The surface this binder covers is a mixed one, made of two helix faces, a set of strands and the loops that join them. It belongs to a DUF4262 domain-containing protein from Hyphomonadaceae, and the sequence shown may be only one domain of it. The binder is a minibinder of 69 residues. Nothing here has been measured in a lab: structures come from a prediction model, and each mutation's effect is called from that model's own score for the interface.

Target sequence: MAHREYNQFEQQMFTNIREHGWHGMHVFDPDGLTPSFTYSVGFSTTLNAPEFIIFGLSSKLMHSILWEVFRQLKNAQAVEQGQRWHGLLEGFTCVSMHATHEDLFKEYATSAGWYWKETGHEGHPEVCQLIWPGAQQGLFPWEQGCVQDVIDAQPQLWG
Starting binder: RRKRITFYPDPGDDGKTLGLLFYDRDGNERVIFINLDDDDDEVRRLRRVFRDPLDDEEFDRLLDELFGR

The two are predicted to dock like this:
């Protein structure tokens, strides 16, 4: 039987991508200074689509949202800059923006970058940030009047 | 950020088992698996595992992240 160099974490990632098409990564900061986030690994190789990253909601909700993004991408949902998304968050439209942050793969979507290269690709996969509006006013972080809590929950990785 | 903890649920297990990846005091990568259905036993186990990497407030935030809001 062939010996594998991959640890249990990496093996589970490969298994999830093979079995379900993608693997979810939730990153938590116990000091409370930066918001938690969830990102996908495998959208790029399975669907030829960007990976997605989302901030500032519960891990269960963010994982469910990315599952629905996966399903909509599988059904040919287009991903243009500023794409509006329906059916992800009850009662609200979300927006996706191409992530361009210089530390995107060093500090955020680390395993998506790793998987891309490990599967024989050059450079990095495309990544979109999915952005949600505040429930109280329906405002996105870039809109005048958006409450600071909504802004602080969603670091800007785009623009 | 040296204290970040990564969660990866097992989708084939109805989300009951959760992998936690973190780095210990010496910088060594550690992985543990917990069963989210047995929170009293797992909270005690998590306290032992995270006694050194996390203070009480950080640990309380971890419990909130895993089990509750």
């Amino acid at each position: 039987m062939a010996h594998r160099e991959y640890n249990q974490f990496e093996q589970q990632m490969f298994t999830n991508i093979r079995e379900h098409g993608w693997h979810g990564m939730h990153v938590f900061d116990p000091d409370g200074l930066t918001p938690s986030f969830t990102y996908s690994v495998g959208f790029s190789t399975t669907l030829n689509a960007p990976e997605f990253i989302i901030f500032g909601l519960s891990s269960k909700l963010m994982h469910s949202i990315l599952w629905e993004v996966f399903r909509q991408l599988k059904n040919a949902q287009a991903v243009e800059q500023g794409q509006r998304w329906h059916g992800l968050l009850e009662g609200f439209t979300c927006v996706s923006m191409h992530a361009t942050h210089e530390d995107l793969f060093k500090e955020y979507a680390t395993s998506a970058g790793w998987y891309w290269k490990e599967t024989g690709h050059e450079g990095h996969p495309e990544v979109c940030q999915l952005i949600w509006p505040g429930a109280q006013q329906g405002l996105f972080p870039w809109e005048q009047g958006c409450v600071q809590d909504v802004i602080d929950a969603q670091p800007q990785l785009w623009g | 950020r040296r204290k970040r903890i990564t969660f990866y649920p097992d989708p084939g297990d109805d989300g009951k088992t959760l992998g936690l990846l973190f780095y210990d005091r010496d910088g060594n990568e550690r992985v543990i698996f917990i069963n989210l259905d047995d929170d009293d036993d797992e909270v005690r186990r998590l306290r032992r595992v995270f006694r050194d990497p996390l203070d009480d407030e950080e640990f309380d935030r971890l419990l909130d992240e895993l089990f509750g809001r």

On the target, the central strip is the strand carrying His26 and Phe28. Beside it lies a loop with Pro30 and Asp31, and on the other side are helix residues such as Phe9 and Gln12. The binder's first strand runs along the strip, with Ile5 and Phe7 pairing backbone to backbone with target Phe28 and His26. Its second helix brings Glu58, Arg61 and Glu65 over the Pro30 loop and Phe28. In each round, mutations are tried on the current lead, which at the outset is the starting binder.

Round 1: Phe7Leu

Phe7 sits in the binder's first strand. Besides its backbone pairing with target His26, its ring packs against His26 and Phe28. The Phe7Leu mutant should, by prediction, bind the target less avidly than the current lead, by a plain margin, so the lead stays. Leu7 keeps the backbone pairing and the His26 contact but loses Phe28. A likely reason is that leucine, smaller and not aromatic, offers less to that ring.

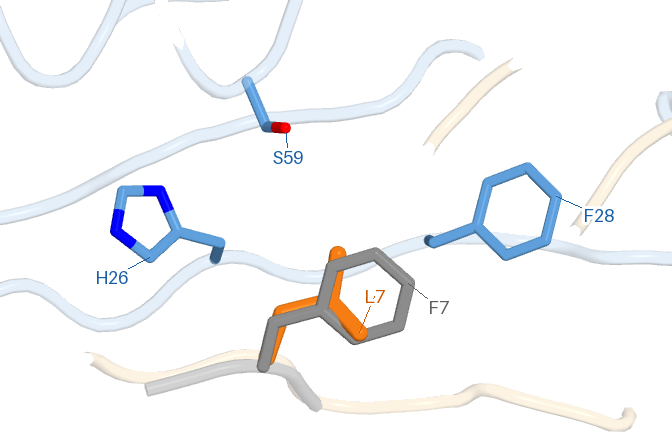
Close-up of Phe7Leu near target His26, Phe28 and Ser59, with the old side chain gray, the new one orange and the target blue. In every panel, a dashed line is a polar contact in that particular model; the text follows the consensus of the predictions, so the two can differ.

Round 2: Glu29Ile

Glu29, in the third strand, hydrogen-bonds to target Asn7. According to the prediction, Glu29Ile makes the binder much worse at holding the target, and the lead is unchanged. The model no longer settles on a placement it trusts, so there are no new contacts to read. Isoleucine cannot make a side-chain hydrogen bond, which may contribute.

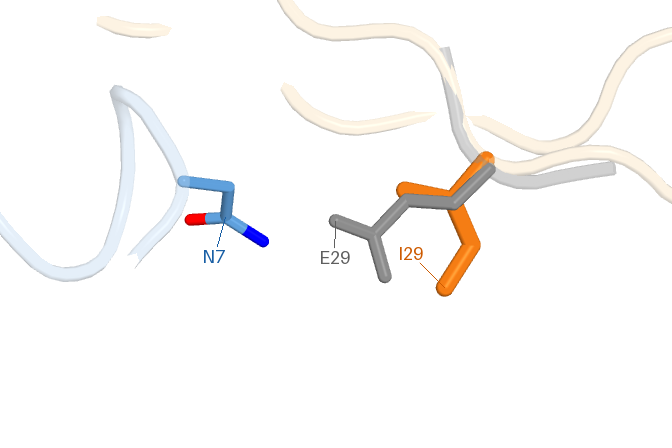
Close-up of Glu29Ile near target Asn7.

Round 3: Tyr8Phe, Phe33Thr and Glu58Gln

Three mutations go in together. Tyr8, in the first strand, packs on target Phe9, Gln12 and His23. Phe33, in the third strand, packs on Gln8, and Glu58, in the second helix, packs on Pro30. Predicted affinity class for the triple mutant: improved, by a plain margin. All three are carried forward as the new lead.

Phe8 keeps every contact of Tyr8, while Thr33 only grazes Gln8. Gln58 still packs on Pro30 and now hydrogen-bonds to Asp31. Swapping a negative side chain for a neutral one beside an aspartate is a plausible help, but the round cannot separate the three. Nearby, Arg61 gains Phe28 but gives up Gly32 and its bond to the backbone of Asp31.

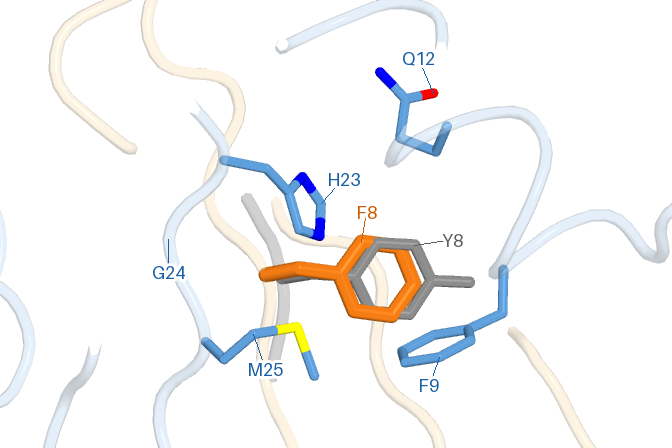
Close-up of Tyr8Phe near target Phe9, Gln12, His23, Gly24 and Met25.

Round 4: Arg2Trp, Gly12Arg and Arg61Tyr

In the current lead, Arg2, in the N-terminal loop, forms a salt bridge with target Glu107. Gly12, in a loop, comes only marginally near His20. Arg61, in the second helix, packs on Phe28 and Asp31 and hydrogen-bonds to the backbone of Pro30. With all three mutated, predicted target binding is strongly diminished, and the lead stands. No reliable pose emerges. Two of the changes remove a positive charge close to target acids, which may matter, though the blame cannot be divided.

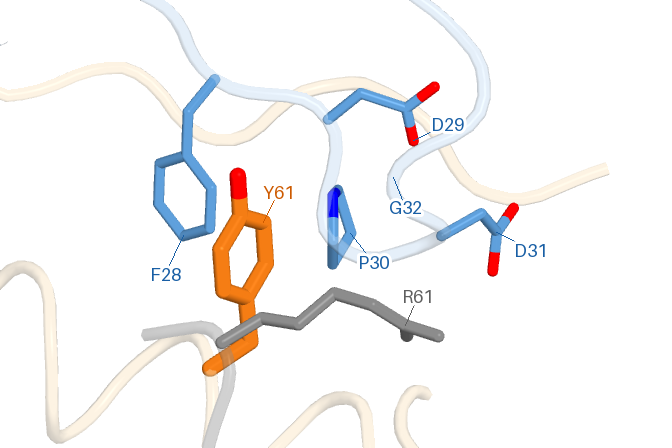
Close-up of Arg61Tyr near target Phe28, Asp29, Pro30, Asp31 and Gly32.

Round 5: Arg2Glu, Leu21Ile and Leu54Trp

Arg2 again starts from its salt bridge with Glu107. Leu21, in the second strand, packs on target Phe9, and Leu54, in a loop, packs on Pro30. Predicted binding to the target under this trio is badly impaired, and the lead is kept. Ile21 and Trp54 hold on to their predecessors' contacts, whereas Glu2 has no lasting one. A negative side chain facing Glu107 should be repelled, a reasonable suspicion that this round cannot isolate.

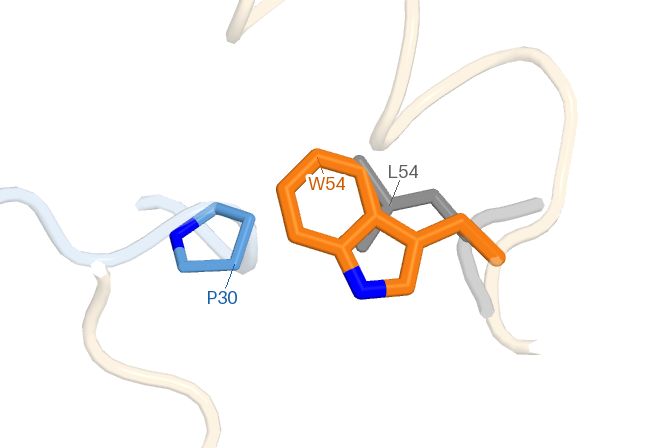
Close-up of Leu54Trp near target Pro30.

Round 6: Ile5Asn

Ile5, in the first strand, pairs backbone to backbone with target Phe28 and packs on its side chain. For the binder in complex with the target, Ile5Asn is predicted to be a strongly affinity-reducing change, and the lead remains. The binder is placed differently, and Asn5 keeps no stable contact with the target. Asparagine is polar and a poor substitute for isoleucine against an aromatic ring, which probably weakens this anchor.

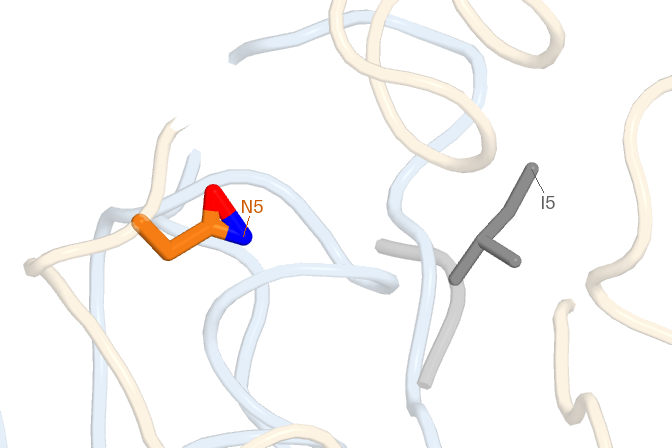
Close-up of Ile5Asn, with the old binder laid onto the new pose and no target residue close enough to be drawn.

Round 7: Lys3Glu, Arg61Ile and Glu65Lys

Lys3, in the N-terminal loop, packs on target Pro30. Arg61 touches Phe28 and Asp31 and bonds to the backbone of Pro30. Glu65, further along the second helix, hydrogen-bonds to His26 and Ser36 and packs on Phe28. The triple mutant should, by prediction, bind the target far less avidly than the current lead, which stays in place. The model gives no dependable interface. Two positive side chains are lost near the acidic Asp29 and Asp31 loop, a possible factor among three changes.

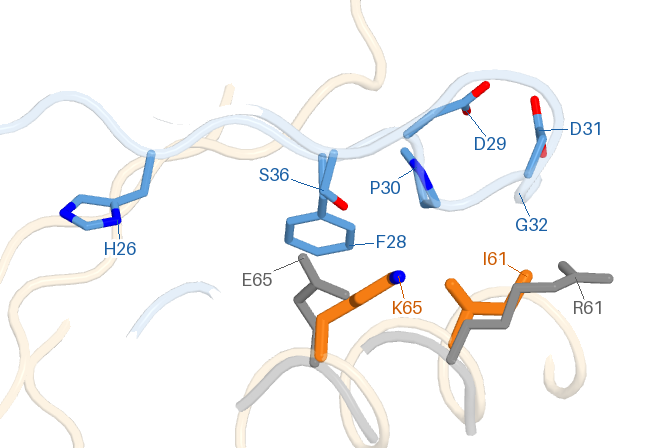
Close-up of Glu65Lys and Arg61Ile near target His26, Phe28, Asp29, Pro30, Asp31, Gly32 and Ser36.

Round 8: Thr6Ala, Pro11Asp and Gln58Glu

Thr6, in the first strand, packs on target Met25. Pro11, in the loop after it, packs on Asn16. Gln58 packs on Pro30 and hydrogen-bonds to Asp31. According to the prediction, the three together make the binder much worse at holding the target, and none is kept. No trustworthy pose is left to compare. Glu58 would return a negative charge to the neighborhood of Asp31, but its share of the loss is unknown.

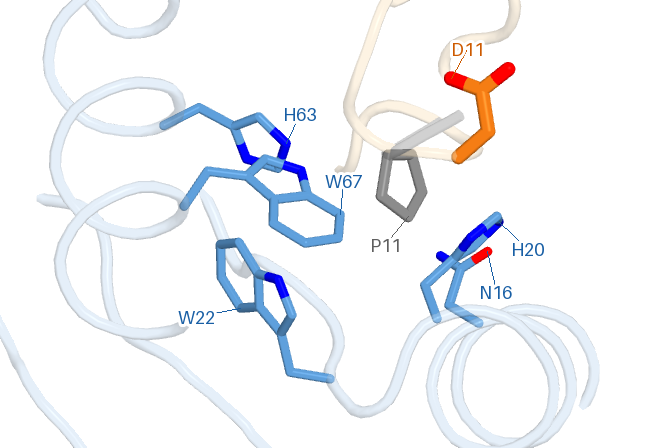
Close-up of Pro11Asp near target Asn16, His20, Trp22, His63 and Trp67.

Round 9: Glu65Tyr

Glu65 is now changed alone, starting from its hydrogen bonds to target His26 and Ser36 and its packing on Phe28. Predicted affinity class for Glu65Tyr: severely compromised. The lead is retained. Tyr65 still packs on Phe28 and Ser36, adds Ser59, and pairs with Ser59 through the backbone, but both side-chain hydrogen bonds are gone. Their loss, together with the bulk of the ring, is the likeliest explanation.

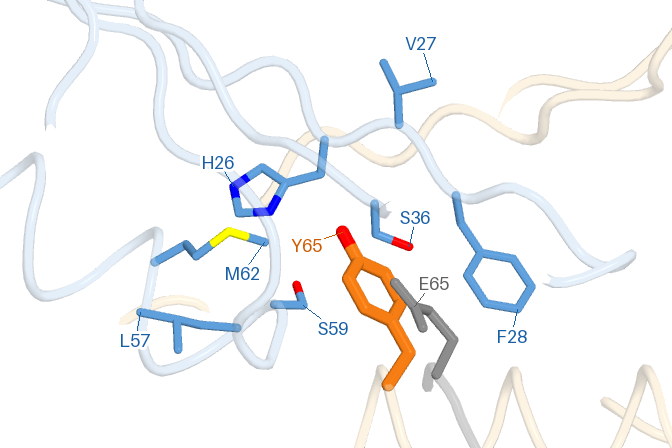
Close-up of Glu65Tyr near target His26, Val27, Phe28, Ser36, Leu57, Ser59 and Met62.

Round 10: Leu21Glu

Leu21 packs on target Phe9 from the second strand. For Leu21Glu, predicted target binding is plainly diminished, so the lead carries on. Glu21 still lies against Phe9, and Arg61 picks up Gly32. The contact survives but its character changes: a charged side chain is probably a poorer partner for an aromatic ring than a greasy one.

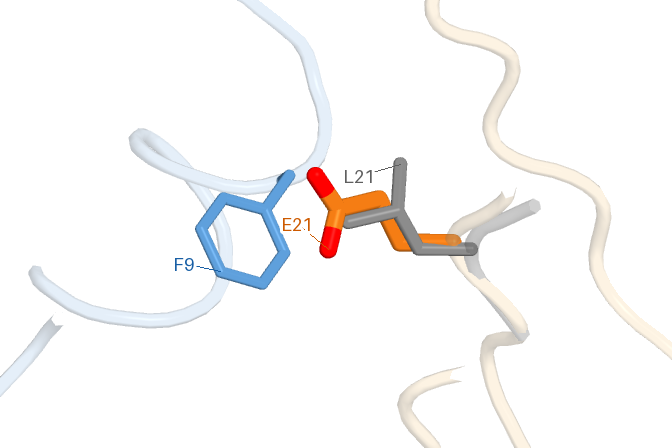
Close-up of Leu21Glu near target Phe9.

Round 11: Thr33Leu

Thr33, in the third strand, makes only marginal contact with target Gln8. Predicted binding to the target under Thr33Leu is impaired, by a plain margin, and threonine stays. Leu33 has no consistent contact with the target. So little was touched before that the contacts do not really explain the result.

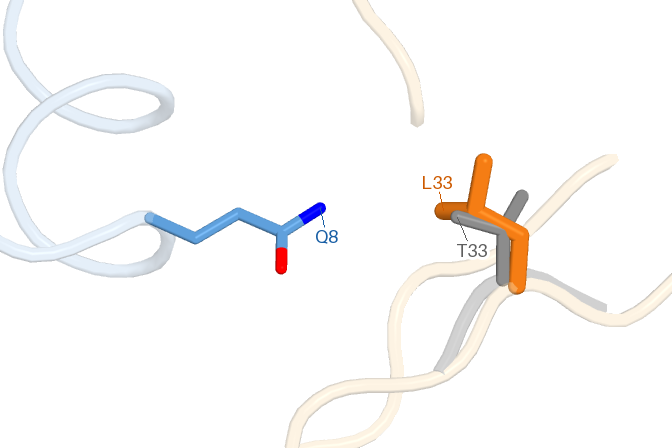
Close-up of Thr33Leu near target Gln8.

Round 12: Arg4Ala, Ile5Leu and Glu65Arg

Arg4, in the N-terminal loop, packs on target Val27 and Phe37 and hydrogen-bonds to the backbone of Glu107. Ile5 and Glu65 hold Phe28 as before, with Glu65 also bonded to His26 and Ser36. For the binder in complex with the target, this triple variant is predicted to be a strongly affinity-reducing change, and the lead survives. The model finds no convincing pose. Alanine is too short to replace arginine's reach and hydrogen bond, but the other two changes may weigh as much.

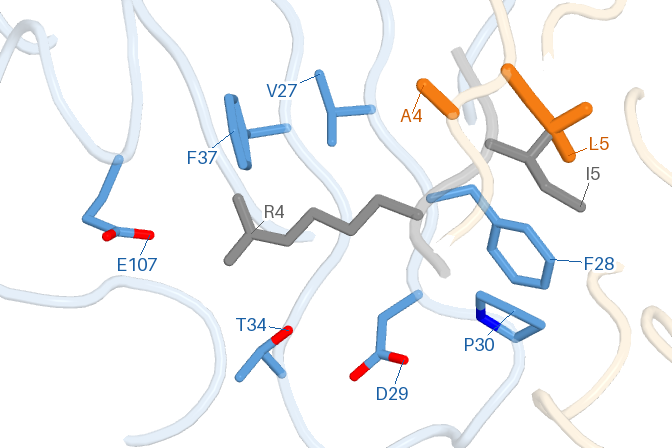
Close-up of Arg4Ala and Ile5Leu, laid onto the earlier design's pose, near target Val27, Phe28, Asp29, Pro30, Thr34, Phe37 and Glu107.

Round 13: Pro9Phe, Gly19Ala and Gln58Glu

Pro9, at the end of the first strand, lightly touches target Asn16, Gly24 and His63. Gly19, in the second strand, has no settled contact, and Gln58 is bonded to Asp31 and packed on Pro30. The triple mutant should, by prediction, bind the target less avidly than the current lead, by a plain margin, and is dropped. Phe9 packs on Ser59, Lys60 and His63, and Ala19 skims Phe9 of the target. Arg1 and Arg2 also find new partners. Against these gains, Glu58 now sits near the like-charged Asp31, a likely cost that cannot be isolated here.

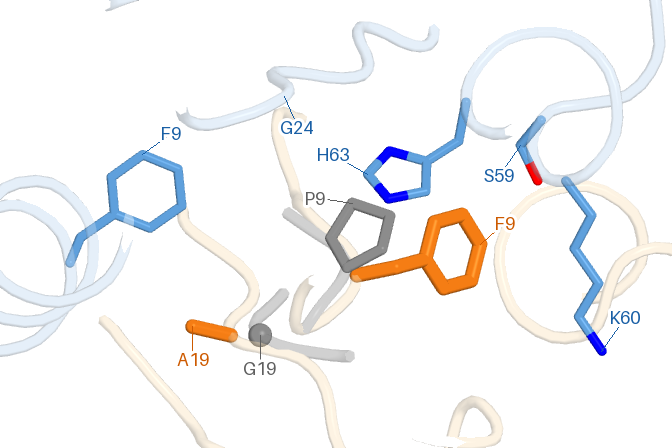
Close-up of Pro9Phe and Gly19Ala near target Phe9, Gly24, Ser59, Lys60 and His63.

Round 14: Ile5Phe

Ile5 is tested alone again, from its backbone pairing with target Phe28 and its packing on that ring. According to the prediction, Ile5Phe makes the binder plainly worse at holding the target, and isoleucine is kept. Phe5 preserves the pairing and the Phe28 contact and even adds Pro30, yet the whole pose shifts. The larger side chain may not fit without moving the binder.

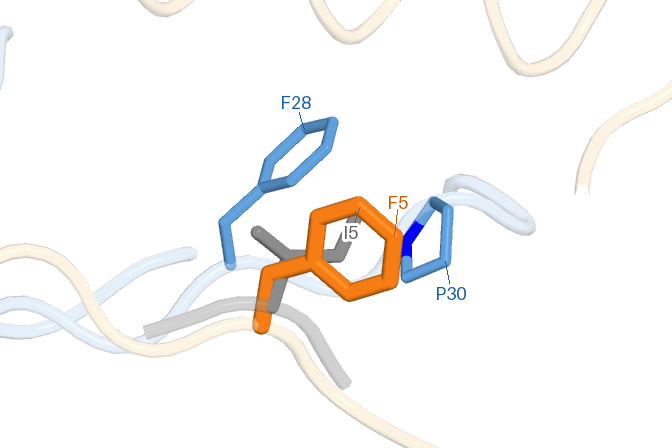
Close-up of Ile5Phe near target Phe28 and Pro30.

Round 15: Glu65Ser

Glu65 still bonds to target His26 and Ser36 and packs on Phe28. Predicted affinity class for Glu65Ser: improved, by a plain margin. Ser65 joins the new lead. It keeps all those contacts and adds a backbone pairing with Ser59. Ile5 gains Pro30, and Pro9 gains Met25 and His26, while Glu29 loses Asn7 and Arg61 loses Asp31. A small, neutral side chain probably lets the helix settle closer. The Ser59 pairing alone cannot be the answer, since Tyr65 made it too.

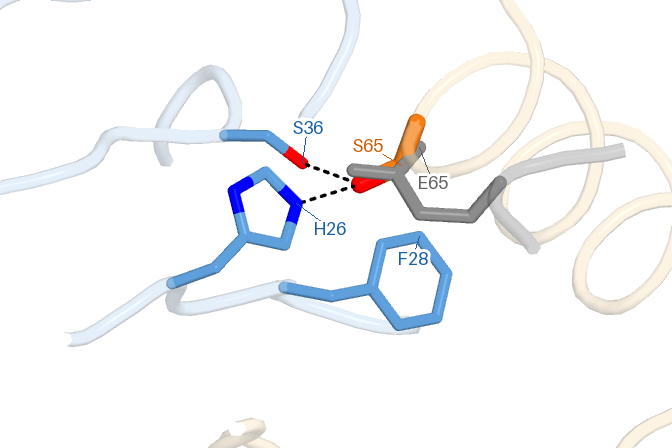
Close-up of Glu65Ser near target His26, Phe28 and Ser36.

Round 16: Ser65Asn

Ser65 now holds target His26, Ser36 and Phe28, plus the backbone pairing with Ser59. For Ser65Asn, predicted target binding is strongly diminished, and serine stays. Asn65 keeps the side-chain hydrogen bonds and Phe28 but loses the Ser59 pairing. Arg4, Ile5 and Pro9 each drop a contact, though Arg61 regains Asp31. Asparagine is also polar, so its larger size is the more likely problem.

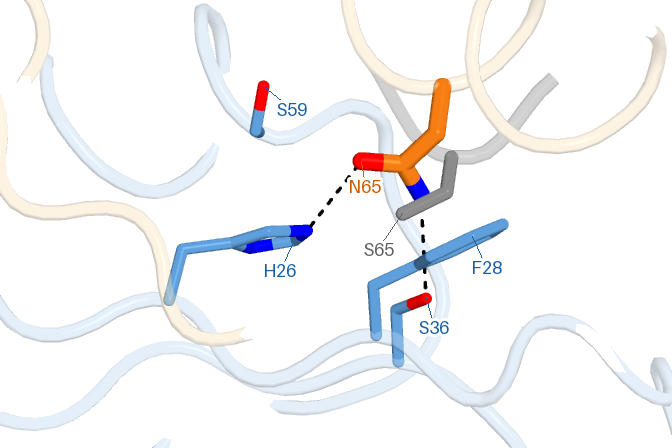
Close-up of Ser65Asn near target His26, Phe28, Ser36 and Ser59.

Round 17: Arg1Leu, Ile5Met and Asp10Glu

Arg1, at the N-terminus, has no settled contact. Ile5 pairs with target Phe28 and packs on it and Pro30, and Asp10, in a loop, only brushes Asn16 and His63. Predicted binding to the target under these three mutations is badly impaired, so the lead is unchanged. Met5 reproduces the contacts of Ile5, and Glu10 gains a hydrogen bond to Gln12. Arg61 regains Asp31, but Pro9 loses Met25 and His26. These shifts do not account for so large a drop.

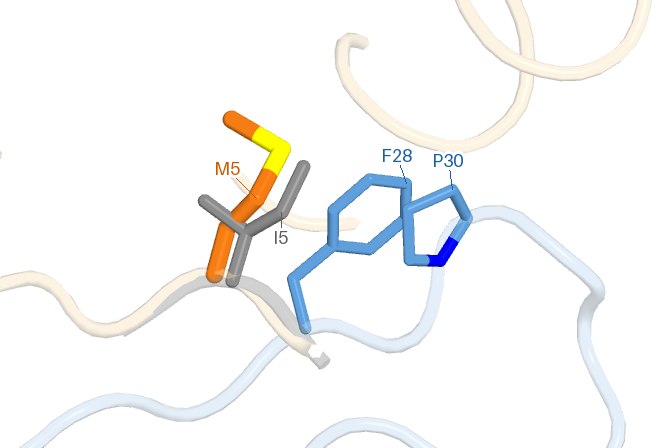
Close-up of Ile5Met near target Phe28 and Pro30.

Where the design ends up

The best design carries Tyr8Phe, Phe33Thr, Glu58Gln and Glu65Ser, and is predicted to bind far better than the starting binder.

Final binder: RRKRITFFPDPGDDGKTLGLLFYDRDGNERVITINLDDDDDEVRRLRRVFRDPLDDEQFDRLLDSLFGR

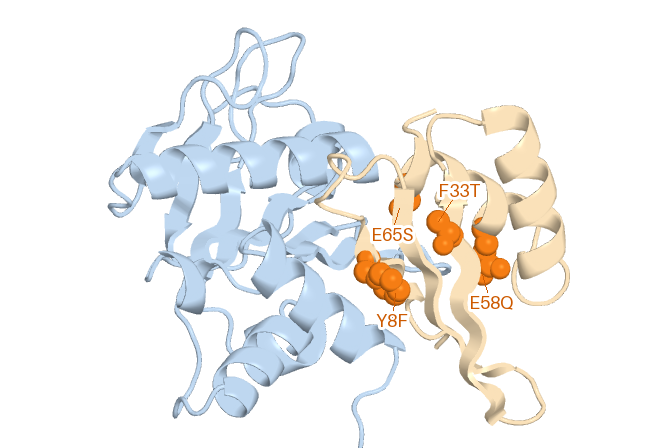
The whole final complex, with the target pale blue, the binder pale orange and the side chains that differ from the start as orange spheres.

What this target wants from a binder

The predictions favor a first strand that pairs with target His26 and Phe28 and fills the space beside them with greasy side chains. Position 5 wants isoleucine: asparagine and phenylalanine lose on their own, and leucine and methionine lose in company. Position 7 prefers phenylalanine to leucine. At position 21, facing Phe9, leucine beats glutamate.

Position 65, over His26, Phe28 and Ser36, wants something small that can hydrogen-bond. Serine does better than glutamate, while tyrosine and asparagine fall well short; lysine and arginine also fail, though only alongside other changes.

Around Pro30 and Asp31, the safer choice is neutral or positive. Gln58 arrived in a winning group and Glu58 returned in two losing ones, which suggests avoiding a negative charge there without proving it. Arginines at 2, 4 and 61 look worth keeping on similar, shared evidence.

At the edge, glutamate at 29 is favored over isoleucine, although its bond to Asn7 later vanishes as the prediction improves, so that bond is probably not its whole role. Threonine at 33 is favored over leucine for reasons the contacts leave open. Above all, a new contact is no guarantee: several losing mutations gained some.